# Shaping a nanobody against a DUF47 family protein

The target, a DUF47 family protein from Mesorhizobium: MTKKDSSAARTRAISAAVRRFPQFELAIYRLMDRSESFRDMCEELADAEFALSKVDEIRLELREPRRVEWEELVDRLVDEVGAVLNTDAVRKSATTPWPPR

The starting nanobody (VHH): QVQLVESGGGLVQPGGSLRLSCAASGRTLSIVGMNWVRQPPGKGLEWVSGIYGPGGYTTYADSVEGRFTIIRDNDKKMVYLQMTSLKTEDTAVYYCAKGASFGSVSGLDYEGQGTQVTVSS

Backbone model:
């Protein structure tokens, strides 16, 4: 256990989101700077994935119900991040017309 | 940018009670989990209790089960540790930390300075 480093937390959150949505990498960086709620959501995703990766290290009697619960939480957080990214992409397409080259 | 700030520590006699508070400023509490960990004098950190997931599943170290209660209030962005039947071995600096450790300090980070609990006659 160590003192939290905000830069490390940001890096983990970005990495978690980009792993799931590599096609949105630039939007992820932008939203991490502009949206506290998006930042929190990506940190939660990173924390949930870390928890799931450690489920085999917990006490045996806690293992099976927690694995299912954590898998469902990860799936929900992935869906929430994806919804924000897709909404952002539609909004930017509607508001930033660029001439064809 | 967000800090967890612990408070509520103090000097108490054996058998006494205290309630520790952890305030999350600038954001909501982690839905993945919140924990209390402690560092006794001259010793390493040990996990005390956690409250995990949306349903708020609570877990406790064997040494505190039945005596301590972790409480989460998402609306106030607060986590509490209600301690009763305090013993001298509960003397420590107490920290809160986000994440789900499932009984370990591994992978947890603290953000605050902690709050000192001293149980002494």
């Amino acid at each position: 256990m160590t003192k939290k480093d905000s830069s490390a937390a940001r890096t983990r959150a970005i990495s978690a989101a980009v792993r799931r949505f590599p096609q949105f990498e630039l939007a992820i960086y932008r939203l991490m700077d502009r949206s506290e709620s998006f930042r929190d959501m990506c940190e939660e995703l990173a924390d949930a994935e870390f928890a799931l990766s450690k489920v085999d290290e917990i006490r045996l009697e806690l293992r099976e119900p927690r694995r299912v619960e954590w898998e469902e939480l990860v799936d929900r957080l992935v869906d929430e991040v994806g919804a924000v990214l897709n909404t952002d992409a539609v909004r930017k397409s509607a508001t930033t017309p660029w001439p064809p080259r | 940018q967000v800090q967890l700030v612990e408070s509520g520590g103090g000097l108490v006699q054996p058998g006494g009670s205290l309630r520790l508070s952890c305030a999350a400023s600038g954001r909501t509490l982690s839905i993945v989990g919140m924990n209390w960990v402690r560092q006794p004098p001259g010793k390493g950190l040990e996990w005390v209790s956690g409250i995990y997931g949306p349903g708020g599943y609570t877990t406790y170290a064997d040494s505190v089960e039945g005596r301590f209660t972790i409480i989460r209030d998402n609306d106030k962005k607060m986590v509490y540790l209600q301690m009763t039947s305090l013993k001298t071995e509960d003397t420590a600096v107490y920290y809160c930390a986000k994440g789900a450790s499932f009984g370990s300090v591994s992978g947890l980070d603290y953000e605050g300075q902690g709050t000192q609990v001293t149980v002494s006659s």

The site combined the target's N-terminal tail, M1 to K4, with a helical surface where acidic residues such as E44, D47 and E69 lay among hydrophobic ones such as F50, W70 and L73. Numbering is sequential along each chain, with no antibody scheme, and all mutations are in the binder. Every structure and binding outcome here was computed, not measured.

## Between the tail and the helices

The first mutant was I31S/D109A. The I31 backbone had hydrogen-bonded to target E44, while D109 had engaged target T2, K4 and R12. It ranked lower than the start, which remained the reference, the design to beat. No reliable pose emerged to explain why.

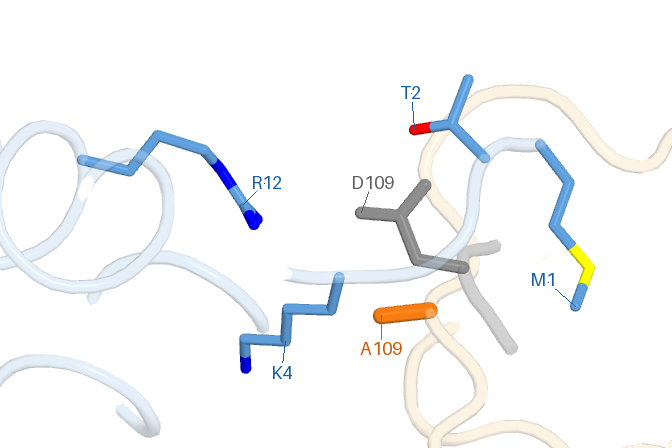
D109A near target T2, K4 and R12, with the old side chain gray, the new one orange and target residues blue. The close-ups each come from a single predicted structure, whose polar contacts are dashed; the text goes by what most predictions agree on, which may be fewer bonds.

T28S/G55S/Y57W changed two residues without steady contacts, plus Y57, which had rested against target L62 and R66. It outperformed the start in silico and became the reference. S55 hydrogen-bonded to target R66 and E69, while W57 met target I58 and R66 and also bonded to E69. The broad indole and added hydrogen bonds may both have helped.

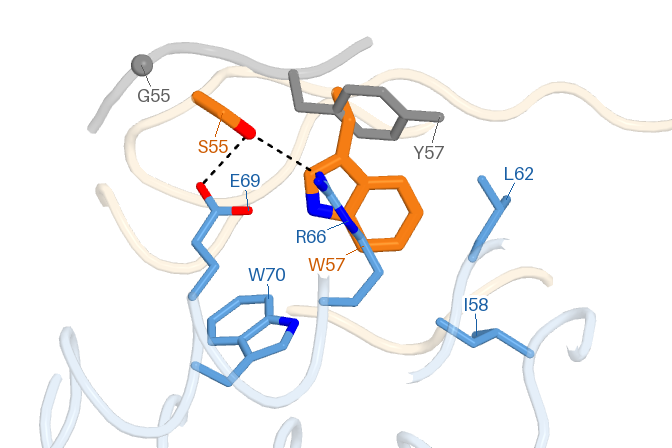
Y57W and G55S beside target I58, R66 and E69.

In V32L/Y110A, the valine had nestled among target E44, D47, A48 and W70, and the tyrosine had run along the target's tail. Predicted binding was far weaker, with no dependable pose. Leucine may have crowded a tight space, alanine may have stripped away tail packing, or both.

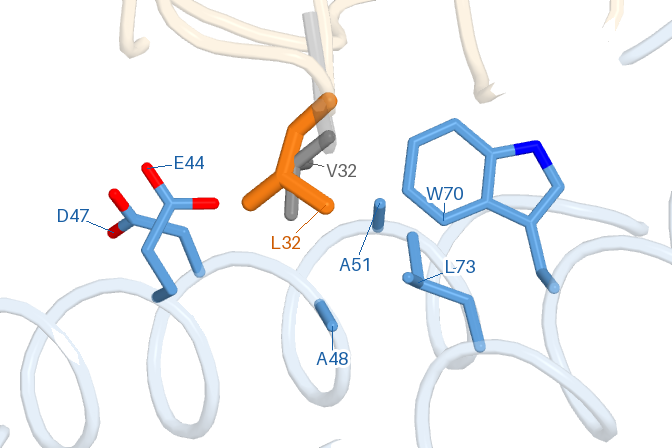
V32L among target E44, D47, A48 and W70.

I31S returned in I31S/K98R. I31 had touched target E44 and L73, while K98 had formed salt bridges with target E43 and D47, close to the target's positive K4. This mutant ranked higher and was carried forward. S31 kept the old contacts, R98 made no steady ones, and W57 gained target W70 as V32 lost it. Relief of repulsion from K4 perhaps outweighed the lost bridges.

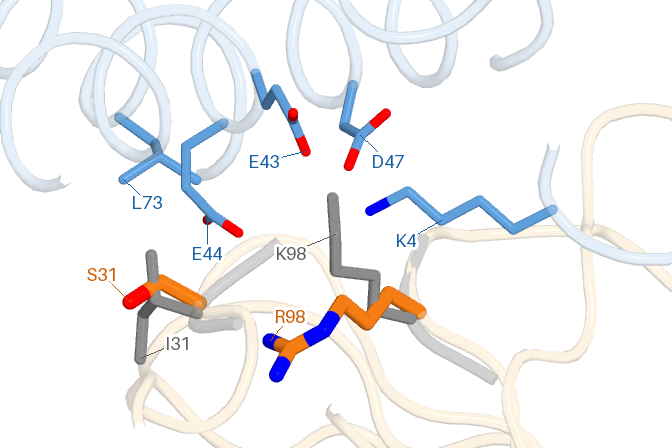
I31S and K98R with target K4, E43, E44, D47 and L73.

G107N/D109A replaced a glycine that grazed target F50 and the aspartate contacting target T2, K4 and R12. The pair was computed to be favorable and joined the reference. N107 lay against F50, plausibly making up for the polar bonds lost by A109, which touched only K4. Both mutations from the first mutant were now aboard, suggesting that their effect depended on context.

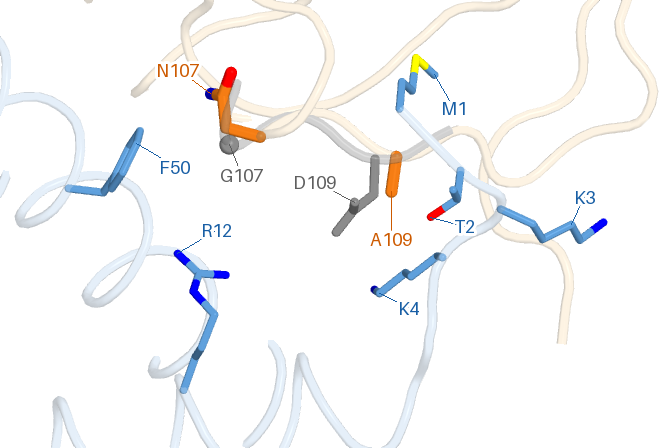
D109A and G107N near target T2, K4, R12 and F50.

## Around target E44, E69 and W70

Before S30R/P54H, the serine had hydrogen-bonded to target E44 and the proline had leaned on target E69. The mutant ranked far lower. R30 reached target E43 and D47, but the pose shifted, H54 only brushed E69, and binder Y52 left target W70. The new salt bridges apparently could not repay the disturbed fit.

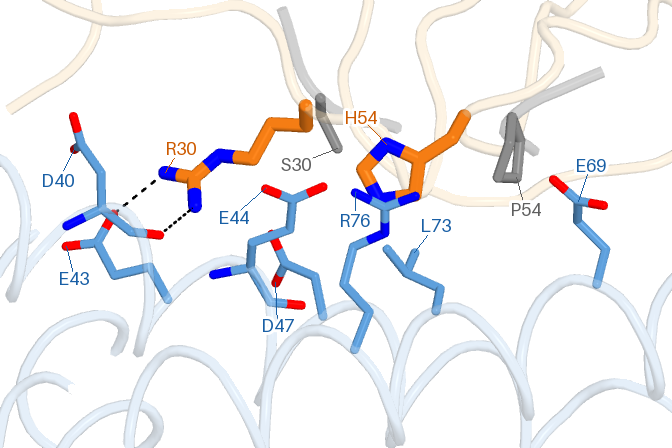
P54H and S30R with target E43, E44, D47 and E69.

S55G/W57Y restored two starting residues. S55 had bonded to target E69, and W57 had covered target R66 and W70. Predicted binding was much weaker. Glycine retained only the backbone bond, and tyrosine touched R66 but not W70, so either the missing hydroxyl or the smaller ring could have been responsible.

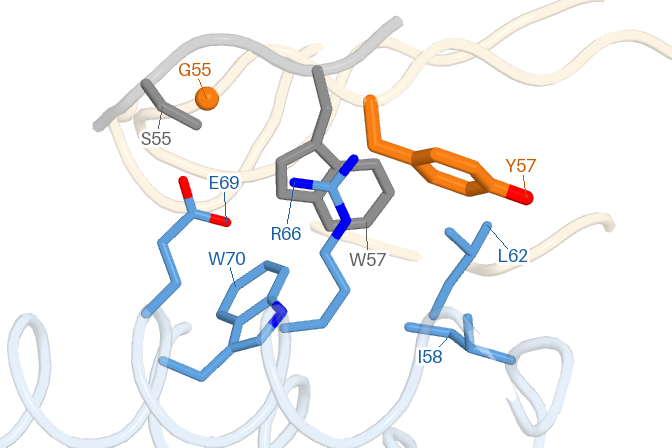
W57Y and S55G beside target R66, E69 and W70.

W57Y/N107G/A109S kept S55 while changing that same tryptophan and the residues against target F50 and K4. It underperformed in silico. Y57 again missed target W70, G107 scarcely reached F50, and S109 stayed on K4. Reduced packing against the target's aromatic rings was a likely cause.

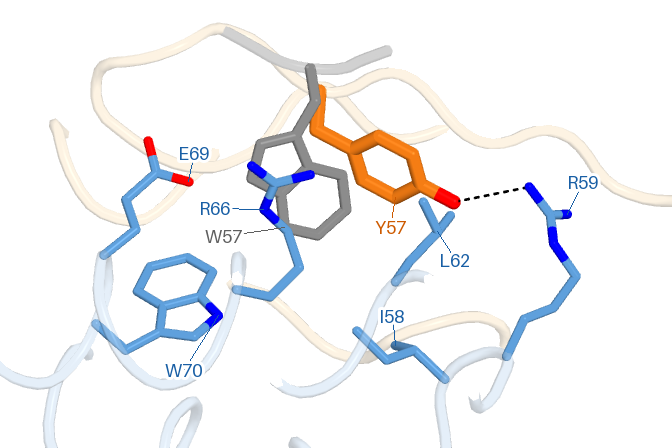
W57Y near target L62, R66 and W70.

## Target M1 and the acidic patches

S55Y/W57I/Y110E altered the partners of target E69, of R66 and W70, and of the tail, respectively. It was computed to be strongly unfavorable. Y55 still met E69, but I57 lost W70, and E110 kept M1 and a backbone bond to T2 while losing K3 and K4. Giving up two large aromatic surfaces probably contributed.

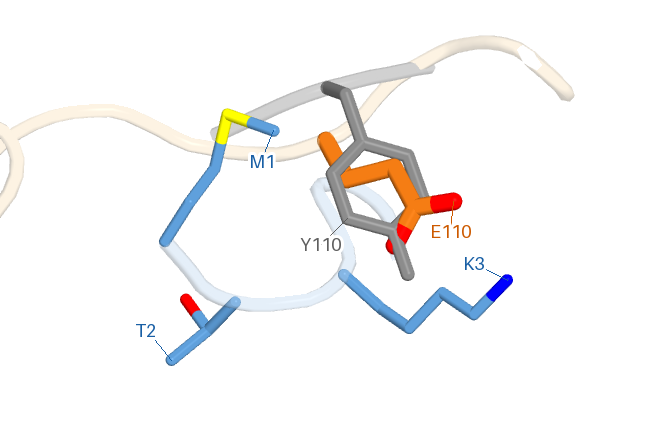
Y110E along target M1, T2 and K3.

V105D/N107Y swapped residues lying on target M1 and F50. It ranked about level with the reference and was not kept. Both contacts survived, and Y107 added a hydrogen bond to target D47, though binder Y110 came off M1. Gains and losses may have cancelled.

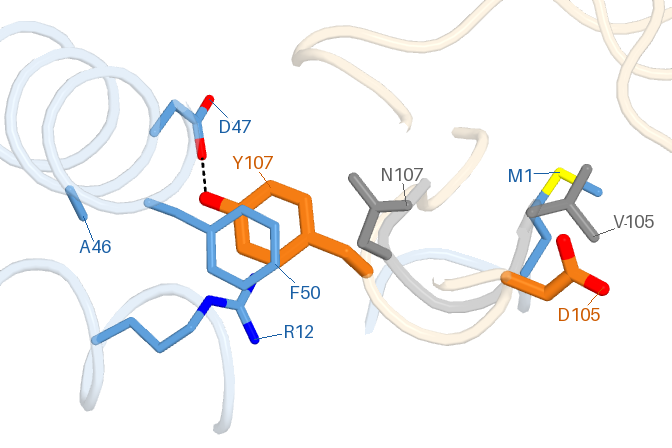
N107Y and V105D with target M1, D47 and F50.

In R27H/L108Y, the arginine had formed salt bridges with target D40 and E43, and the leucine had touched target M1. Predicted binding weakened. Y108 still met M1, whereas H27 hydrogen-bonded to D40 without either bridge. A mostly neutral histidine probably suited this acidic patch less well.

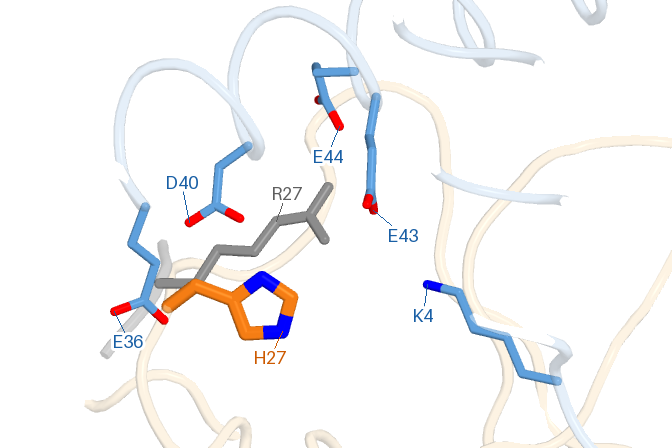
R27H beside target D40 and E43.

## Across the helical face

V32Y/W57V enlarged the valine tucked against target E44, D47, A48 and L73 and shrank the tryptophan on target R66 and W70. It underperformed by a wide margin in silico and could not be placed with confidence. Crowding at position 32 and lost coverage at 57 were both plausible.

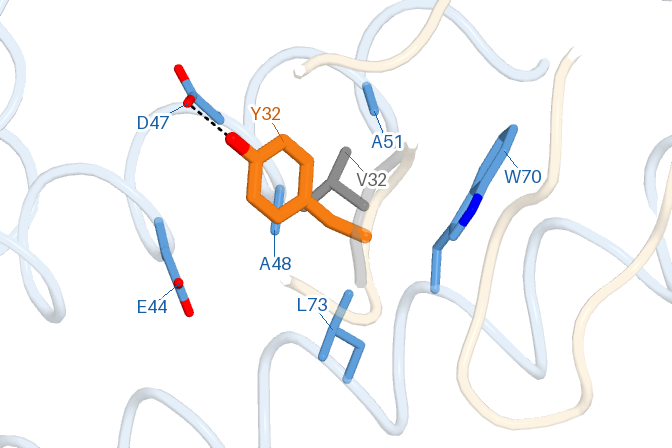
V32Y among target E44, D47, A48, W70 and L73.

Y52N/S55A removed a ring touching target W70 and a hydroxyl bonded to target E69. The ranking was essentially unchanged, and the reference stood. N52 still touched W70, A55 barely reached E69, and binder A100 gained target A51. The serine's bonds thus seemed dispensable, pointing toward W57 as the more important member of the earlier pair.

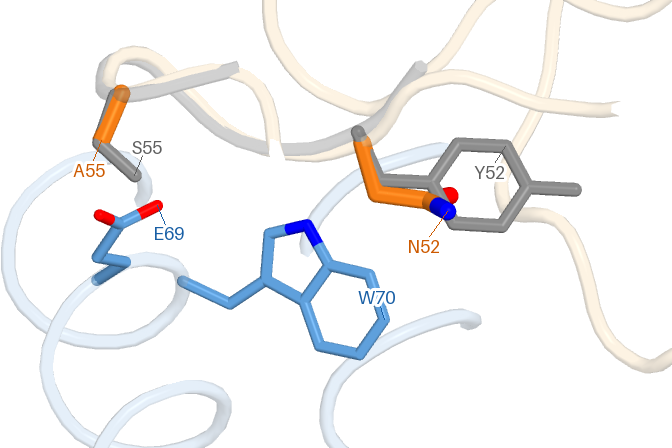
S55A and Y52N beside target E69 and W70.

S31E/G53Y/L108I changed a serine on target E44 and L73, a glycine skimming target E69 and W70, and a leucine on target M1. It ranked far lower and gave no trustworthy pose. Repulsion between E31 and target E44, or bulk at position 53, might explain this.

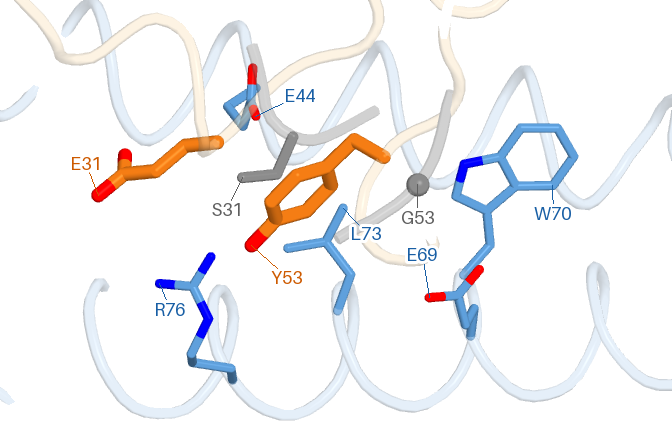
S31E and G53Y, laid onto the reference pose, near target E44, E69, W70 and L73.

S31D/S55T/F102Y involved the serines bonded to target E44 and E69, plus a phenylalanine seated among target A51, K54, I58 and W70. Modelled binding was far weaker, and the pose was uncertain. An acid near E44 was again a suspect, although the added methyl at 55 or hydroxyl at 102 could also have fitted poorly.

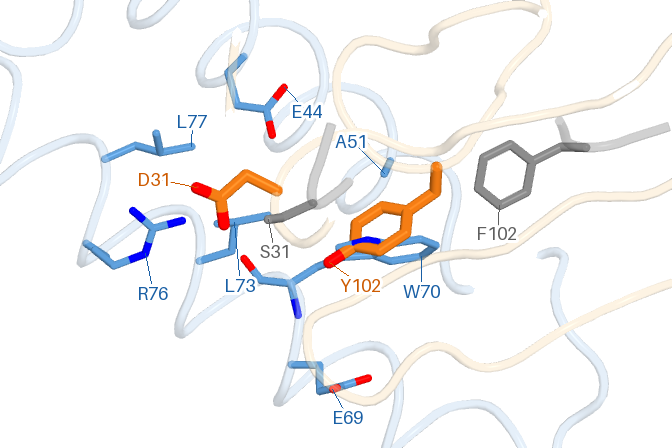
F102Y and S31D, laid onto the reference pose, with target E44, A51, W70 and L73.

S30I/S106P replaced one serine hydrogen-bonded to target E44 and another at the edge of target M1. It was computed to be unfavorable. I30 made no lasting contact, P106 remained peripheral, and binder R27 traded its bridges to target D40 and E43 for target E80. Losing the S30 hydroxyl may have unsettled the loop, even though binder S31 gained a bond to E44.

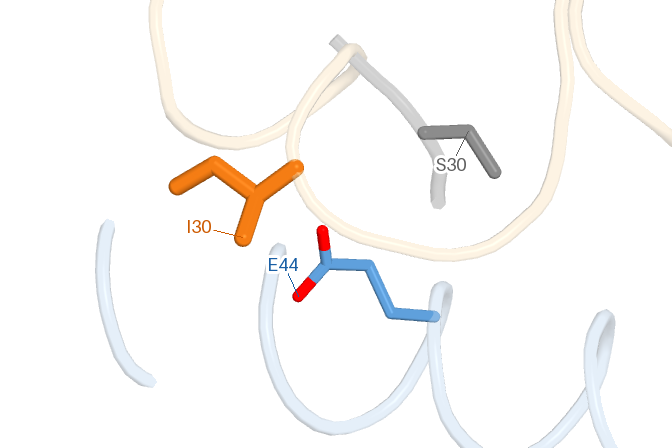
S30I beside target E44, with the reference laid onto the new pose.

## What the target favors

The best design carried T28S/I31S/G55S/Y57W/K98R/G107N/D109A. It ranked far higher than the start, with a confidently predicted interface.

Its sequence: QVQLVESGGGLVQPGGSLRLSCAASGRSLSSVGMNWVRQPPGKGLEWVSGIYGPSGWTTYADSVEGRFTIIRDNDKKMVYLQMTSLKTEDTAVYYCARGASFGSVSNLAYEGQGTQVTVSS

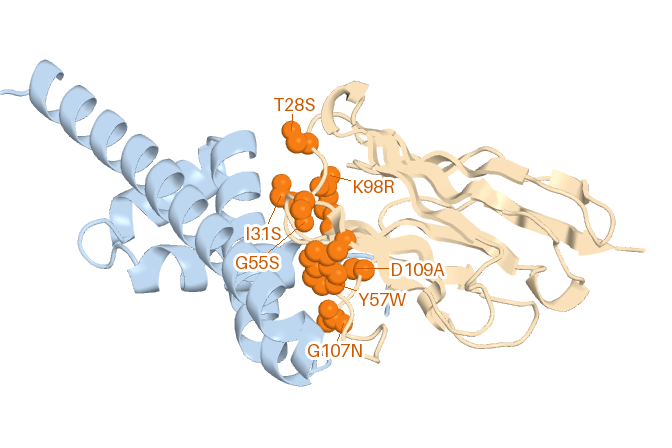
The final complex, with the target pale blue, the binder pale orange and side chains that differ from the start as orange spheres.

On the helices, the predictions favored hydrophobic coverage around target W70: a broad tryptophan at binder position 57, a compact valine at 32 and phenylalanine at 102. Facing the acids, they favored a positive R27 against target D40 and E43, and small, neutral serines at 30 and 31 beside target E44. The target's tail was held by aromatic binder Y110, backbone hydrogen bonds and hydrophobic side chains around M1. Binder positions 52, 55 and 105 tolerated some change, and either asparagine or tyrosine at 107 reached target F50.

The predictions disfavored mutants with extra bulk at binder position 32 or 53, acids at 31, smaller side chains at 57 or 110, or replacements for R27 or S30. Because mutations always came in groups, each of these preferences remains an inference.